The target was a transglutaminase-like domain-containing protein from Bacillota, and the sequence modelled may be one domain of it. The binder was a nanobody of 112 residues, a single antibody domain that contacts its target mainly through three loops, CDR1 to CDR3. Both chains are numbered sequentially from their first residue.

Target sequence: MVNQIREYAVIFRKAIQSMPMSEFPKSLYFDRFPRGCCGDTSKLFSKFLSSKGIKAYYVWGIRDDEYSHAWLEHDDIIIDLTADQFEEVHEEVIVTKYRDWHSQFEIQNKVALDFEEFNEYNAKRLGAIYKNILNKINEECMKN

Starting nanobody sequence: EVQLVESGGGLVQAGGSLRLSCVASGITFNSVFLAWYRQPPGNERDWVATIMGTIPNYADSVKGRFTVSRDNAKNTLYLQMNSLEPEDTATYYCWDELNDIWGQGTLVTVSS

Modelled complex:
């Protein structure tokens, strides 16, 4: 399970990093990815995992310096595609059962997420971004 | 207009095998995001297997018994189902996530 999720996460993150800003409609922060993108990226990847039968919880918390962060958890697996927005983290993708670095955050909320049911604004905005990410992954796979 | 058409369902005894097919009509599959779902009678639609390009993933309940594959030359997605159990009884649907297209379904009934 961990290796499957990590493989998906690597593919998903590479797609985001290779996409022009025009493919992130109504988003203010994706030109600085991963900075400021932890919430949106987690929501988008949660949908990707859901289509693979993997249900994940959206988790966010606050650190002692008041900086917030969001990621996903599936059972005891931590899934984080944006932790390298923090200078001490060098991995682009963290998929692990070890709650080491993430233990510094005081969890504020943990919810089963479906952004299409959240509200009309986010459903349209994130849905469009998600479709563009799928198209990008599809194009890369079809080159082979 | 693209349509997905499943076939290969039917009545089979427990321990038996079936091979389901899903064919895209009208155009070639242009999606690497293909999946099988099933809906048991009176229940929600459950994920069975996904194939992303050449990368398969399976529900725990079917691992080692079911195999998803695709043949791009035949424009067809397959589900090989072995060691069938009565709880595998369901209508099976193929899904193209990229285009958000579902097939009409094929019924599989596994008798004890």
């Amino acid at each position: 399970m961990v290796n499957q999720i990590r493989e998906y996460a690597v593919i998903f993150r590479k797609a985001i990093q290779s996409m022009p800003m025009s493919e992130f409609p109504k988003s203010l922060y994706f030109d600085r990815f991963p900075r400021g993108c932890c919430g949106d990226t987690s929501k988008l990847f949660s949908k990707f995992l859901s289509s693979k039968g993997i249900k994940a919880y959206y988790v966010w918390g606050i650190r002692d310096d008041e900086y917030s962060h969001a990621w996903l958890e599936h059972d005891d697996i931590i899934i984080d595609l944006t932790a390298d927005q923090f200078e001490e983290v060098h991995e682009e993708v963290i998929v692990t059962k070890y709650r080491d670095w993430h233990s510094q955050f005081e969890i504020q909320n943990k919810v089963a997420l479906d952004f299409e049911e959240f509200n009309e604004y986010n459903a349209k905005r994130l849905g469009a971004i998600y479709k563009n990410i799928l198209n990008k992954i599809n194009e890369e796979c079809m080159k082979n | 207009e693209v349509q997905l058409v499943e076939s290969g369902g039917g009545l089979v005894q427990a321990g038996g095998s079936l091979r389901l097919s899903c064919v895209a009509s009208g155009i070639t599959f242009n999606s690497v995001f293909l999946a099988w779902y099933r809906q048991p009678p009176g229940n929600e639609r459950d994920w069975v297997a996904t194939i992303m390009g050449t990368i398969p993933n399976y529900a725990d309940s079917v691992k080692g018994r079911f195999t998803v594959s695709r043949d791009n030359a035949k424009n067809t997605l397959y589900l090989q189902m072995n060691s069938l159990e009565p709880e595998d009884t369901a209508t099976y649907y193929c899904w193209d996530e990229l285009n958000d297209i579902w097939g009409q379904g094929t019924l599989v009934t596994v008798s004890s």

All structures and binding outcomes described here are computed estimates, and laboratory experiments would be needed to confirm them.

The starting design sat on a largely helical face of the target. In CDR1, the backbones of Asn30 and Val32 hydrogen-bonded to target Asn138, Val32 also packed against Asn138, Cys141 and Met142, and Phe33 lay against Phe48, Leu134, Ile137 and Asn138. In CDR2, the side chain of Thr50 hydrogen-bonded to the backbone of target Ser51 and packed on Lys52, Met52 rested on Tyr8, Phe48 and Lys52, and Asn57 hydrogen-bonded to Gln4 and to the backbone of Lys52. In CDR3, Trp95 packed on Ser51. Glu97 formed a salt bridge with Lys52, hydrogen-bonded to Ser51 and Tyr130, and packed on Tyr130 and Leu134. Leu98 packed on Leu134, Asn135 and Asn138, while its backbone hydrogen-bonded to Lys131. Framework Trp47 covered Lys52 and Gly53. This design was the first lead, and each mutant was compared with the current lead.

The first mutant carried G53I, in CDR2. G53I, compared with the current lead, was predicted to preserve affinity for the target. Gly53 had made no steady contact, whereas Ile53 packed on target Cys141. The backbone of Pro56 gained a hydrogen bond to Gln4, but Val32 lost its packing on Met142. The added greasy contact was probably offset by small losses elsewhere. The lead did not change.

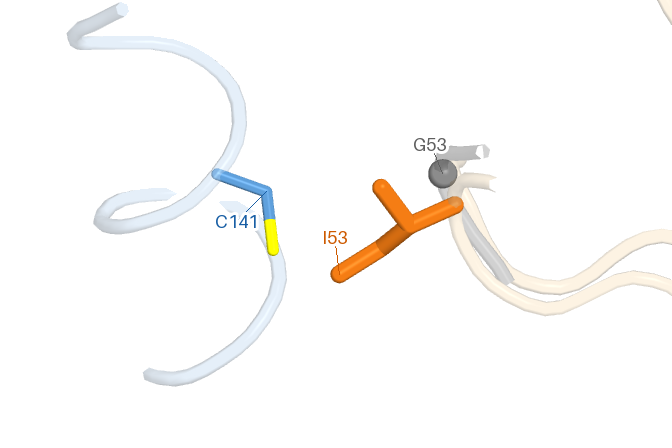
Close-up of G53I near target Cys141, with the old side chain in gray, the new one in orange and the target residue in blue. The close-ups each come from a single predicted structure, whose polar contacts are dashed; the text follows the consensus of the predictions, so the two can differ.

The next mutant combined N30D and S31K in CDR1 with L98Y in CDR3. Introducing N30D + S31K + L98Y into the binder was predicted to lower its affinity for the target by a large margin. Asn30 had offered a backbone hydrogen bond to Asn138, Ser31 had only grazed that residue, and Leu98 had packed on Leu134, Asn135 and Asn138. The mutant had no reliably modelled interface to compare. Two new charges and a bulkier aromatic ring may have suited the site poorly, but the substitutions cannot be separated. The lead was kept.

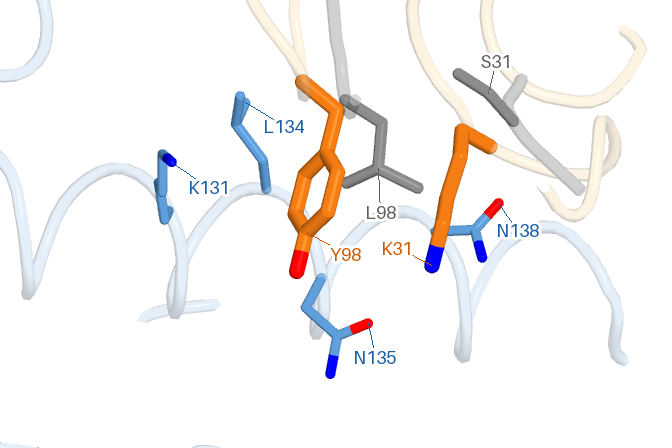
Close-up of L98Y and S31K, with target Lys131, Leu134, Asn135 and Asn138.

W95L replaced a CDR3 tryptophan that packed on target Ser51. With W95L, the binder was predicted to grip the target worse. Leu95 made no steady contact, and Glu97 lost its hydrogen bond to Tyr130 and its packing on Leu134. New contacts from Asn30 to Met142, Ile55 to Tyr8 and the Pro56 backbone to Gln4 did not make up the difference. The likely reason is size: leucine offers much less surface than tryptophan. The lead stayed as it was.

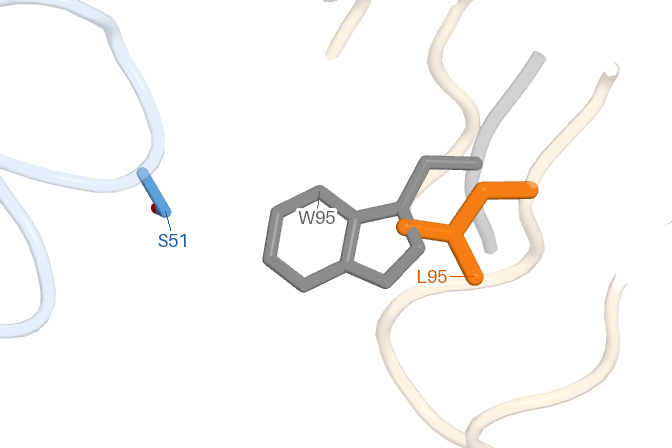
Close-up of W95L beside target Ser51.

Another triple mutant joined N30R and V32A in CDR1 to G53L in CDR2. N30R + V32A + G53L and predicted binding to the target: the direction was steeply downward. In the lead, Asn30 and Val32 both made backbone hydrogen bonds to Asn138, and Val32 also packed on Asn138, Cys141 and Met142. No dependable arrangement was modelled for the mutant. Alanine offers less greasy surface than valine, which may have contributed, but the result belongs to the trio. The lead was retained.

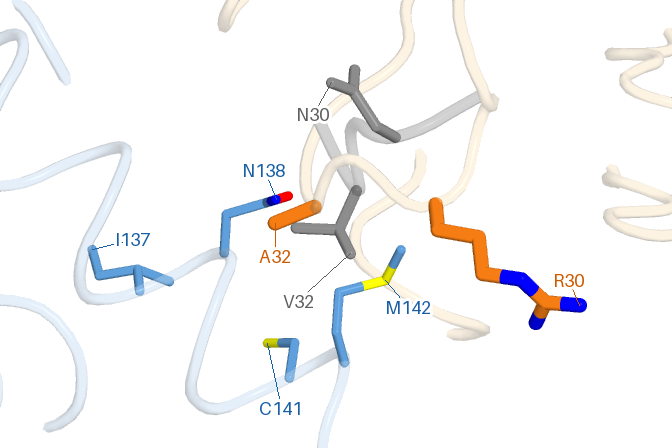
Close-up of V32A and N30R, laid onto the earlier design's pose, with target Ile137, Asn138, Cys141 and Met142.

The following mutant combined N30Q in CDR1, P56I in CDR2 and D100E in CDR3. With N30Q + P56I + D100E, the binder was predicted to rank above the current lead. Gln30 kept the backbone hydrogen bond to Asn138, the backbone of Ile56 gained one to Gln4, and Glu100, like Asp100, touched nothing steadily. Met52 now also packed on Ile11, Ile55 on Tyr8, and Asn57 hydrogen-bonded to Tyr8. In exchange, Asn57 gave up its bond to the Lys52 backbone and Trp95 its packing on Ser51. The fuller contact around Tyr8 probably helped, though no single substitution can take the credit. This mutant became the lead.

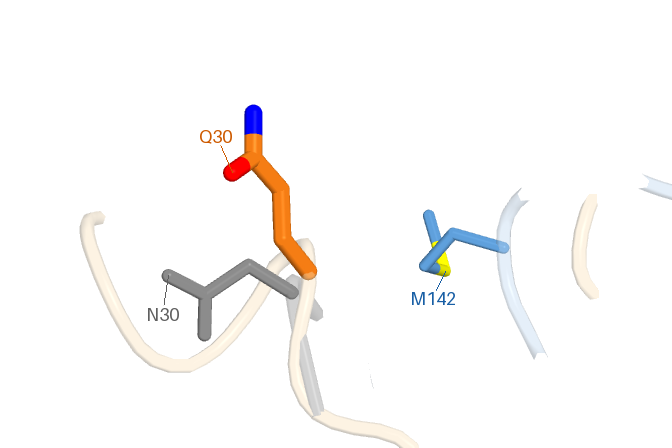
Close-up of N30Q near target Met142.

V32I and F33S, both in CDR1, were then combined with N57G in CDR2. After V32I + F33S + N57G, the binder was predicted to hold on to the target more loosely than the current lead did. Ile32 kept its predecessor's contacts and added Met142. Ser33, however, replaced packing on Phe48, Leu134, Ile137 and Asn138 with a hydrogen bond to Lys52, and Gly57 lost the hydrogen bonds to Gln4 and Tyr8. Losing a large aromatic side chain and a polar one probably outweighed the gain at position 32, although the three were not tested apart. The lead was unchanged.

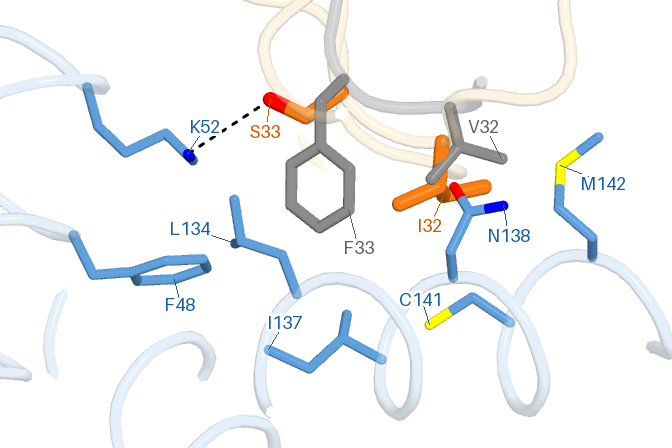
Close-up of V32I and F33S among target Phe48, Lys52, Leu134, Ile137, Asn138, Cys141 and Met142.

F29G altered a CDR1 residue that made no steady contact with the target. F29G, compared with the current lead, was predicted to enhance affinity for the target. Gly29 made no steady contact either, so the interface does not explain the gain. F29G was carried forward in the new lead.

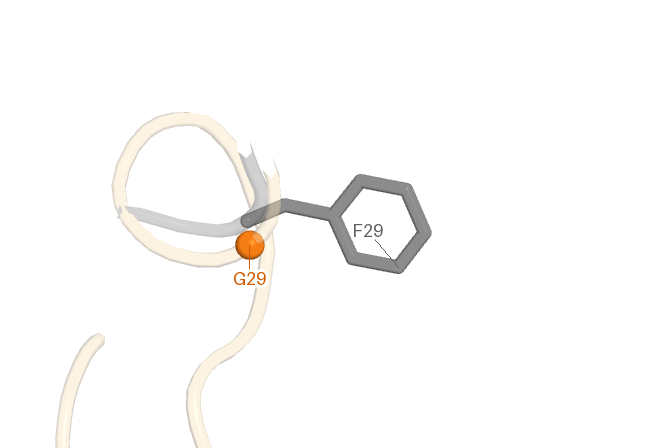
Close-up of F29G, where no target residue lies close enough to be drawn.

The next mutant trimmed or reshaped three greasy residues: F33V in CDR1, I55V in CDR2 and L98M in CDR3. Introducing F33V + I55V + L98M into the binder was predicted to lower its affinity for the target greatly. Phe33 had packed on Phe48, Leu134, Ile137 and Asn138, Ile55 on Gln4, Glu7 and Tyr8, and Leu98 on Leu134, Asn135 and Asn138. The model gave the mutant no trustworthy placement. Valine is smaller than either phenylalanine or isoleucine, so lost packing is a plausible cause, shared among the three. The lead was kept.

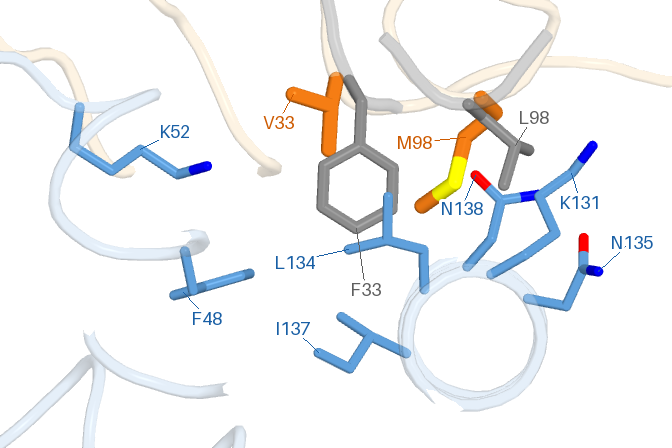
Close-up of L98M and F33V, laid onto the earlier design's pose, with target Phe48, Lys52, Lys131, Leu134, Asn135, Ile137 and Asn138.

T50Q exchanged a compact CDR2 side chain for a longer one that is also polar. With T50Q, the binder was predicted to grip the target far worse. Thr50 had hydrogen-bonded to the backbone of Ser51 and packed on Lys52, whereas Gln50 kept only the packing. Polarity alone was evidently not enough, and glutamine's greater length probably suited this spot less well. The lead stood.

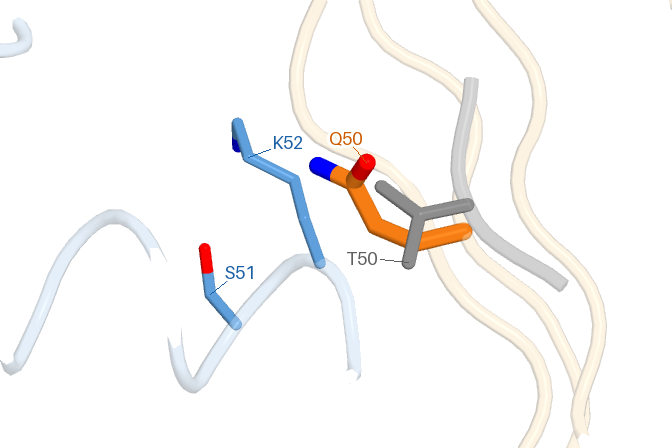
Close-up of T50Q with target Ser51 and Lys52.

S31T in CDR1 was then combined with T50Y and M52R in CDR2. S31T + T50Y + M52R and predicted binding to the target: the direction was sharply downward. Thr50 had supplied its hydrogen bond to the Ser51 backbone, and Met52 had packed on Tyr8, Ile11, Phe48 and Lys52. The mutant's pose was too uncertain to read new contacts from. An arginine placed near Lys52 would bring like charges together, a possible contributor within an unseparated trio. The lead was retained.

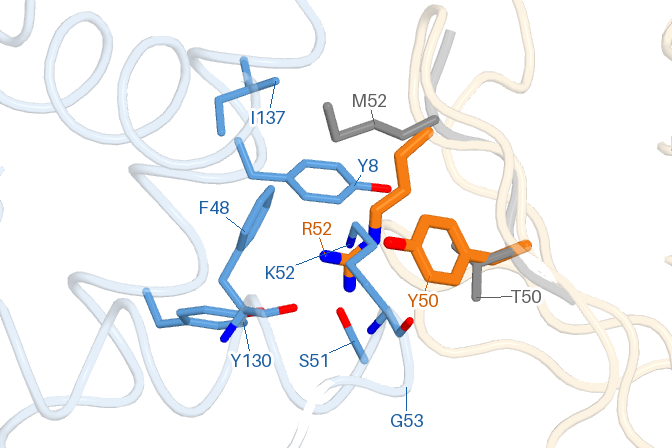
Close-up of M52R and T50Y, laid onto the earlier design's pose, with target Tyr8, Phe48, Ser51, Lys52, Gly53, Tyr130 and Ile137.

G53I was tried again, now on a lead that carried Gln30, Ile56, Glu100 and Gly29. With G53I, the binder was predicted to rank above the current lead. As before, Ile53 packed on Cys141 where glycine had made no steady contact. Glu97 also gained packing on Tyr130, while Met52 lost its packing on Lys52. Added greasy surface probably helped, but the contacts do not show why the same substitution was neutral in the starting design. This mutant became the lead.

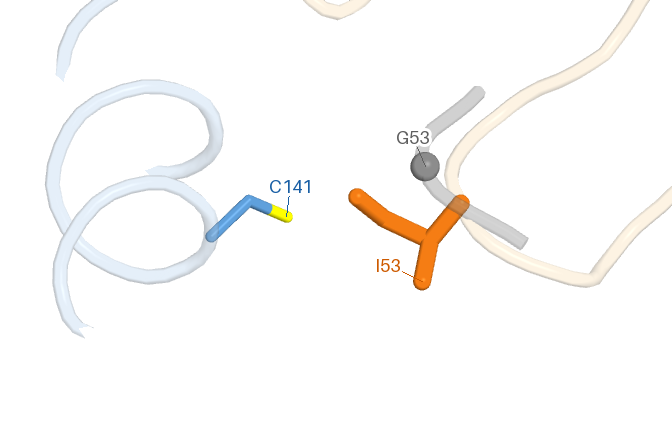
Close-up of G53I beside target Cys141 in the later design.

Q30R and V32A in CDR1 were next joined to I56K in CDR2. After Q30R + V32A + I56K, the binder was predicted to hold on to the target about as tightly as the current lead did. All three positions kept their backbone hydrogen bonds, 30 and 32 to Asn138 and 56 to Gln4. Ala32 still packed on Cys141 but no longer on Asn138, and the Leu98 backbone regained a hydrogen bond to Lys131. Retention of the backbone bonds may explain the tolerance. The lead did not change.

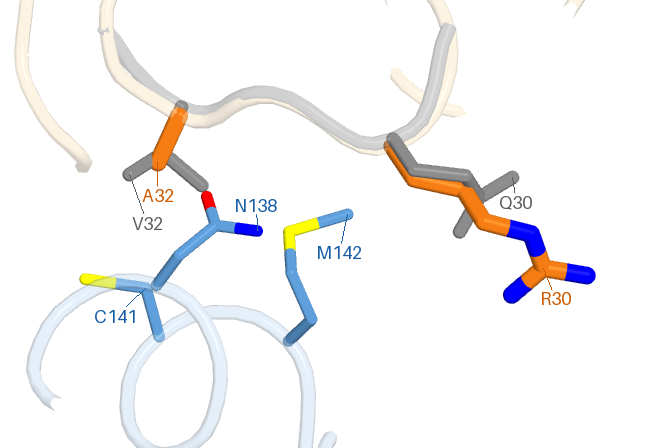
Close-up of V32A and Q30R with target Asn138, Cys141 and Met142.

E97M removed the negative charge at the centre of the CDR3 contacts. E97M, compared with the current lead, was predicted to reduce affinity for the target severely. Glu97 had paired with Lys52, hydrogen-bonded to Ser51 and Tyr130, and packed on Tyr130 and Leu134. Methionine has a comparable length but no charge, so it could not replace the salt bridge, and the mutant's interface was not confidently modelled. The lead was kept.

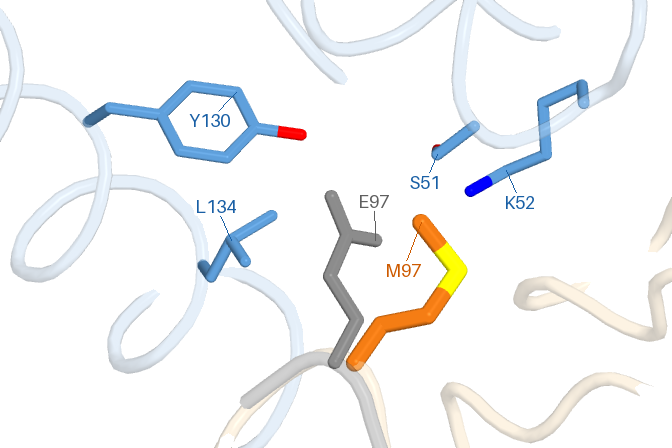
Close-up of E97M, laid onto the earlier design's pose, with target Ser51, Lys52, Tyr130 and Leu134.

V32Y put a large aromatic residue in CDR1. Introducing V32Y into the binder was predicted to keep its affinity for the target. Tyr32 preserved the backbone hydrogen bond to Asn138 and the packing on Asn138 and Cys141, and it also reached Met142. The extra contact brought no predicted benefit, which suggests that side-chain size matters little here. The lead remained in place.

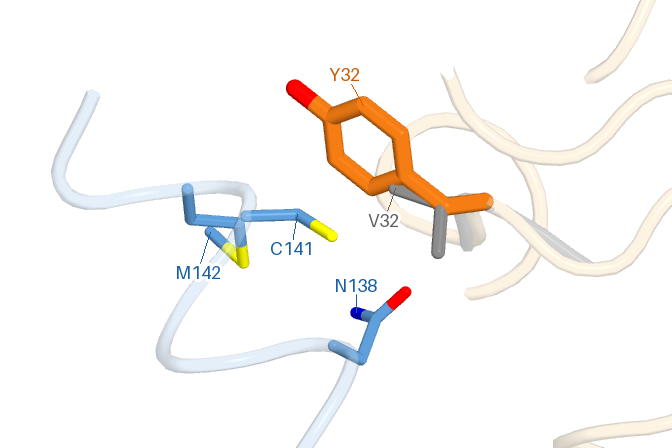
Close-up of V32Y with target Asn138, Cys141 and Met142.

E97P tested a different uncharged residue at the same CDR3 position. With E97P, the binder was predicted to grip the target far worse. The lead's glutamate contacts with Ser51, Lys52, Tyr130 and Leu134 had no confidently modelled counterpart in the mutant. Proline, like methionine, cannot form a salt bridge with Lys52, which probably accounts for much of the loss. The lead was unchanged.

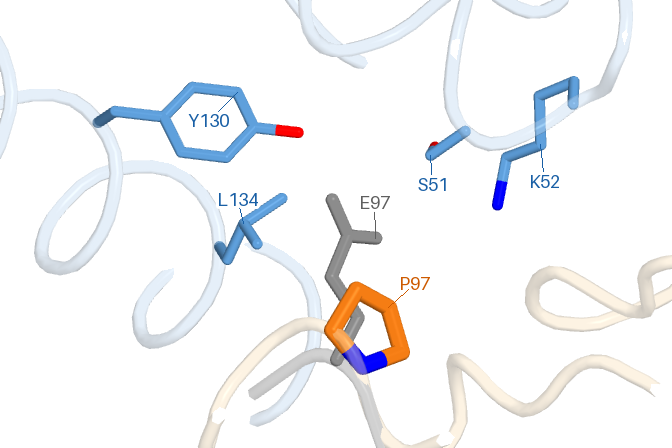
Close-up of E97P with target Ser51, Lys52, Tyr130 and Leu134.

L98K placed a positive charge in CDR3. L98K and predicted binding to the target: the direction was downward. Lys98 packed on the same residues as Leu98 had, namely Leu134, Asn135 and Asn138, so the contact list alone does not explain the loss. A charged side chain is probably a poorer match than leucine for greasy Leu134. The lead was retained.

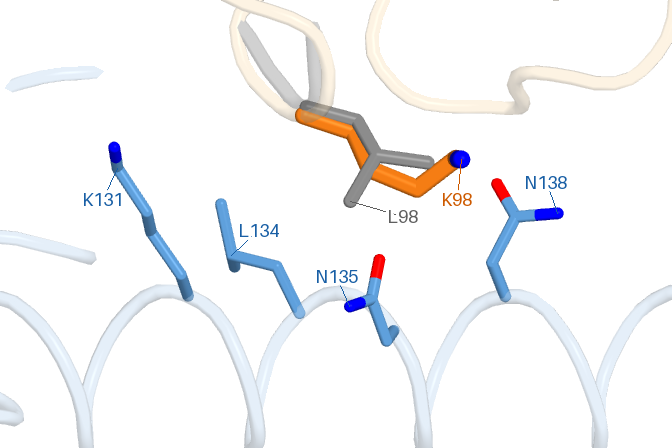
Close-up of L98K with target Lys131, Leu134, Asn135 and Asn138.

Q30V exchanged a polar CDR1 side chain for a greasy one. With Q30V, the binder was predicted to rank alongside the current lead. Val30 lost the backbone hydrogen bond to Asn138 and only brushed Met142. Met52 regained packing on Lys52, while Glu97 lost its salt bridge with that lysine. Why these changes balanced out is not clear from the contacts. The lead stayed as it was.

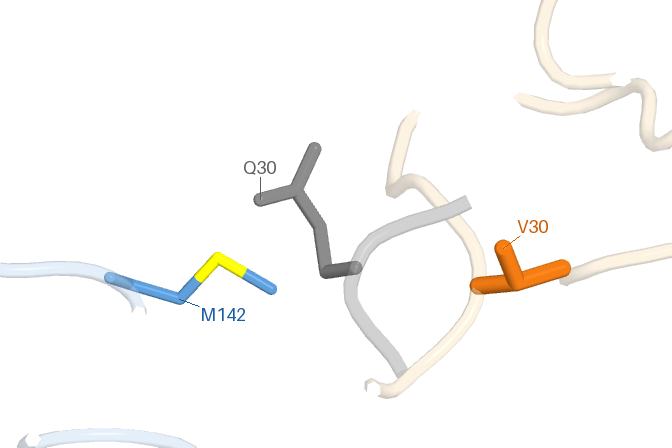
Close-up of Q30V near target Met142.

F33Y added a hydroxyl group to the central CDR1 aromatic ring. After F33Y, the binder was predicted to hold on to the target far more loosely than the current lead did. Tyr33 gained a hydrogen bond to the backbone of Leu134 and kept its packing on Leu134, Ile137 and Asn138, but it lost Phe48. Glu97 also lost its packing on Tyr130, while Leu98 gained contacts with Lys131. The added polarity probably suited this greasy pocket poorly. The lead was not replaced.

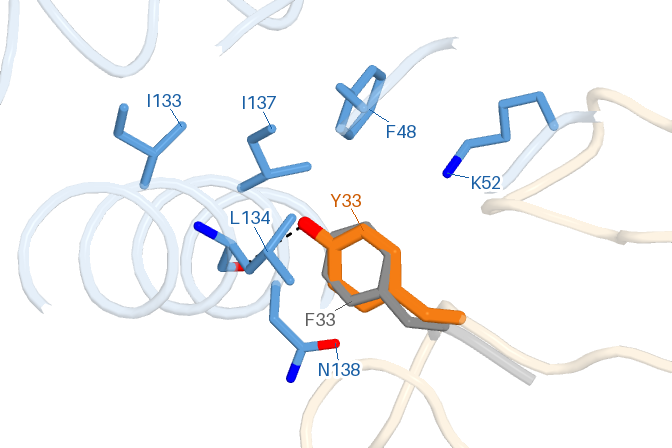
Close-up of F33Y with target Phe48, Lys52, Ile133, Leu134, Ile137 and Asn138.

The overall best was therefore the mutant that added G53I to the lead already carrying F29G and N30Q + P56I + D100E. It was predicted to bind far better than the starting design, with a confidently modelled interface.

Final nanobody sequence: EVQLVESGGGLVQAGGSLRLSCVASGITGQSVFLAWYRQPPGNERDWVATIMITIINYADSVKGRFTVSRDNAKNTLYLQMNSLEPEDTATYYCWDELNEIWGQGTLVTVSS

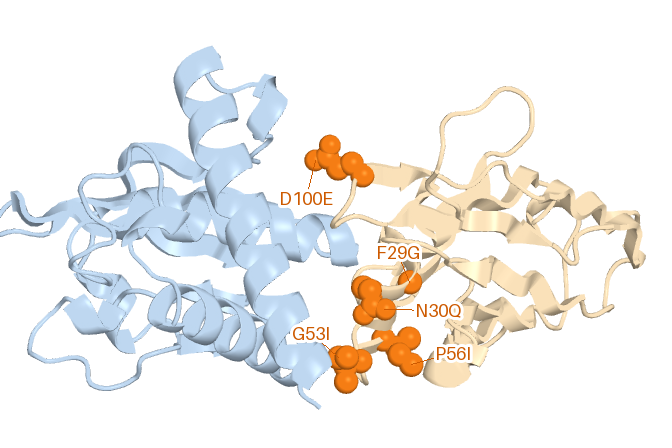
The whole final complex, with the target in pale blue, the binder in pale orange and the side chains that differ from the start shown as orange spheres.

Overall, the predictions favor a binder that pairs a greasy CDR1 anchor with precise polar contacts from CDR2 and CDR3. Position 97 calls most clearly for glutamate, which answers Lys52 and also reaches Ser51 and Tyr130; both uncharged replacements were predicted to be far worse. Position 50 favors threonine, whose small polar side chain bonds to the Ser51 backbone. Position 33 favors phenylalanine against Phe48, Leu134 and Ile137, and even the added hydroxyl of tyrosine was costly. Position 98 favors leucine over lysine, while tyrosine and methionine there were tested only within losing groups.

Around these anchors, isoleucine at 53 can add contact with Cys141, though its benefit depended on the rest of the design. Glycine at 29 helped for reasons the contacts do not show. Tryptophan at 95 was preferred to leucine in the starting design, but its contact with Ser51 was absent from the final one. Positions 30 and 32 tolerated varied side chains in the later designs. Met52, Ile55 and Asn57 contact the target around Tyr8 and appear worth keeping, but their replacements were tested only in combination, so that advice is less certain. The main things to avoid are losing the charge at 97, lengthening the side chain at 50, and adding polarity at 33 or a positive charge at 98.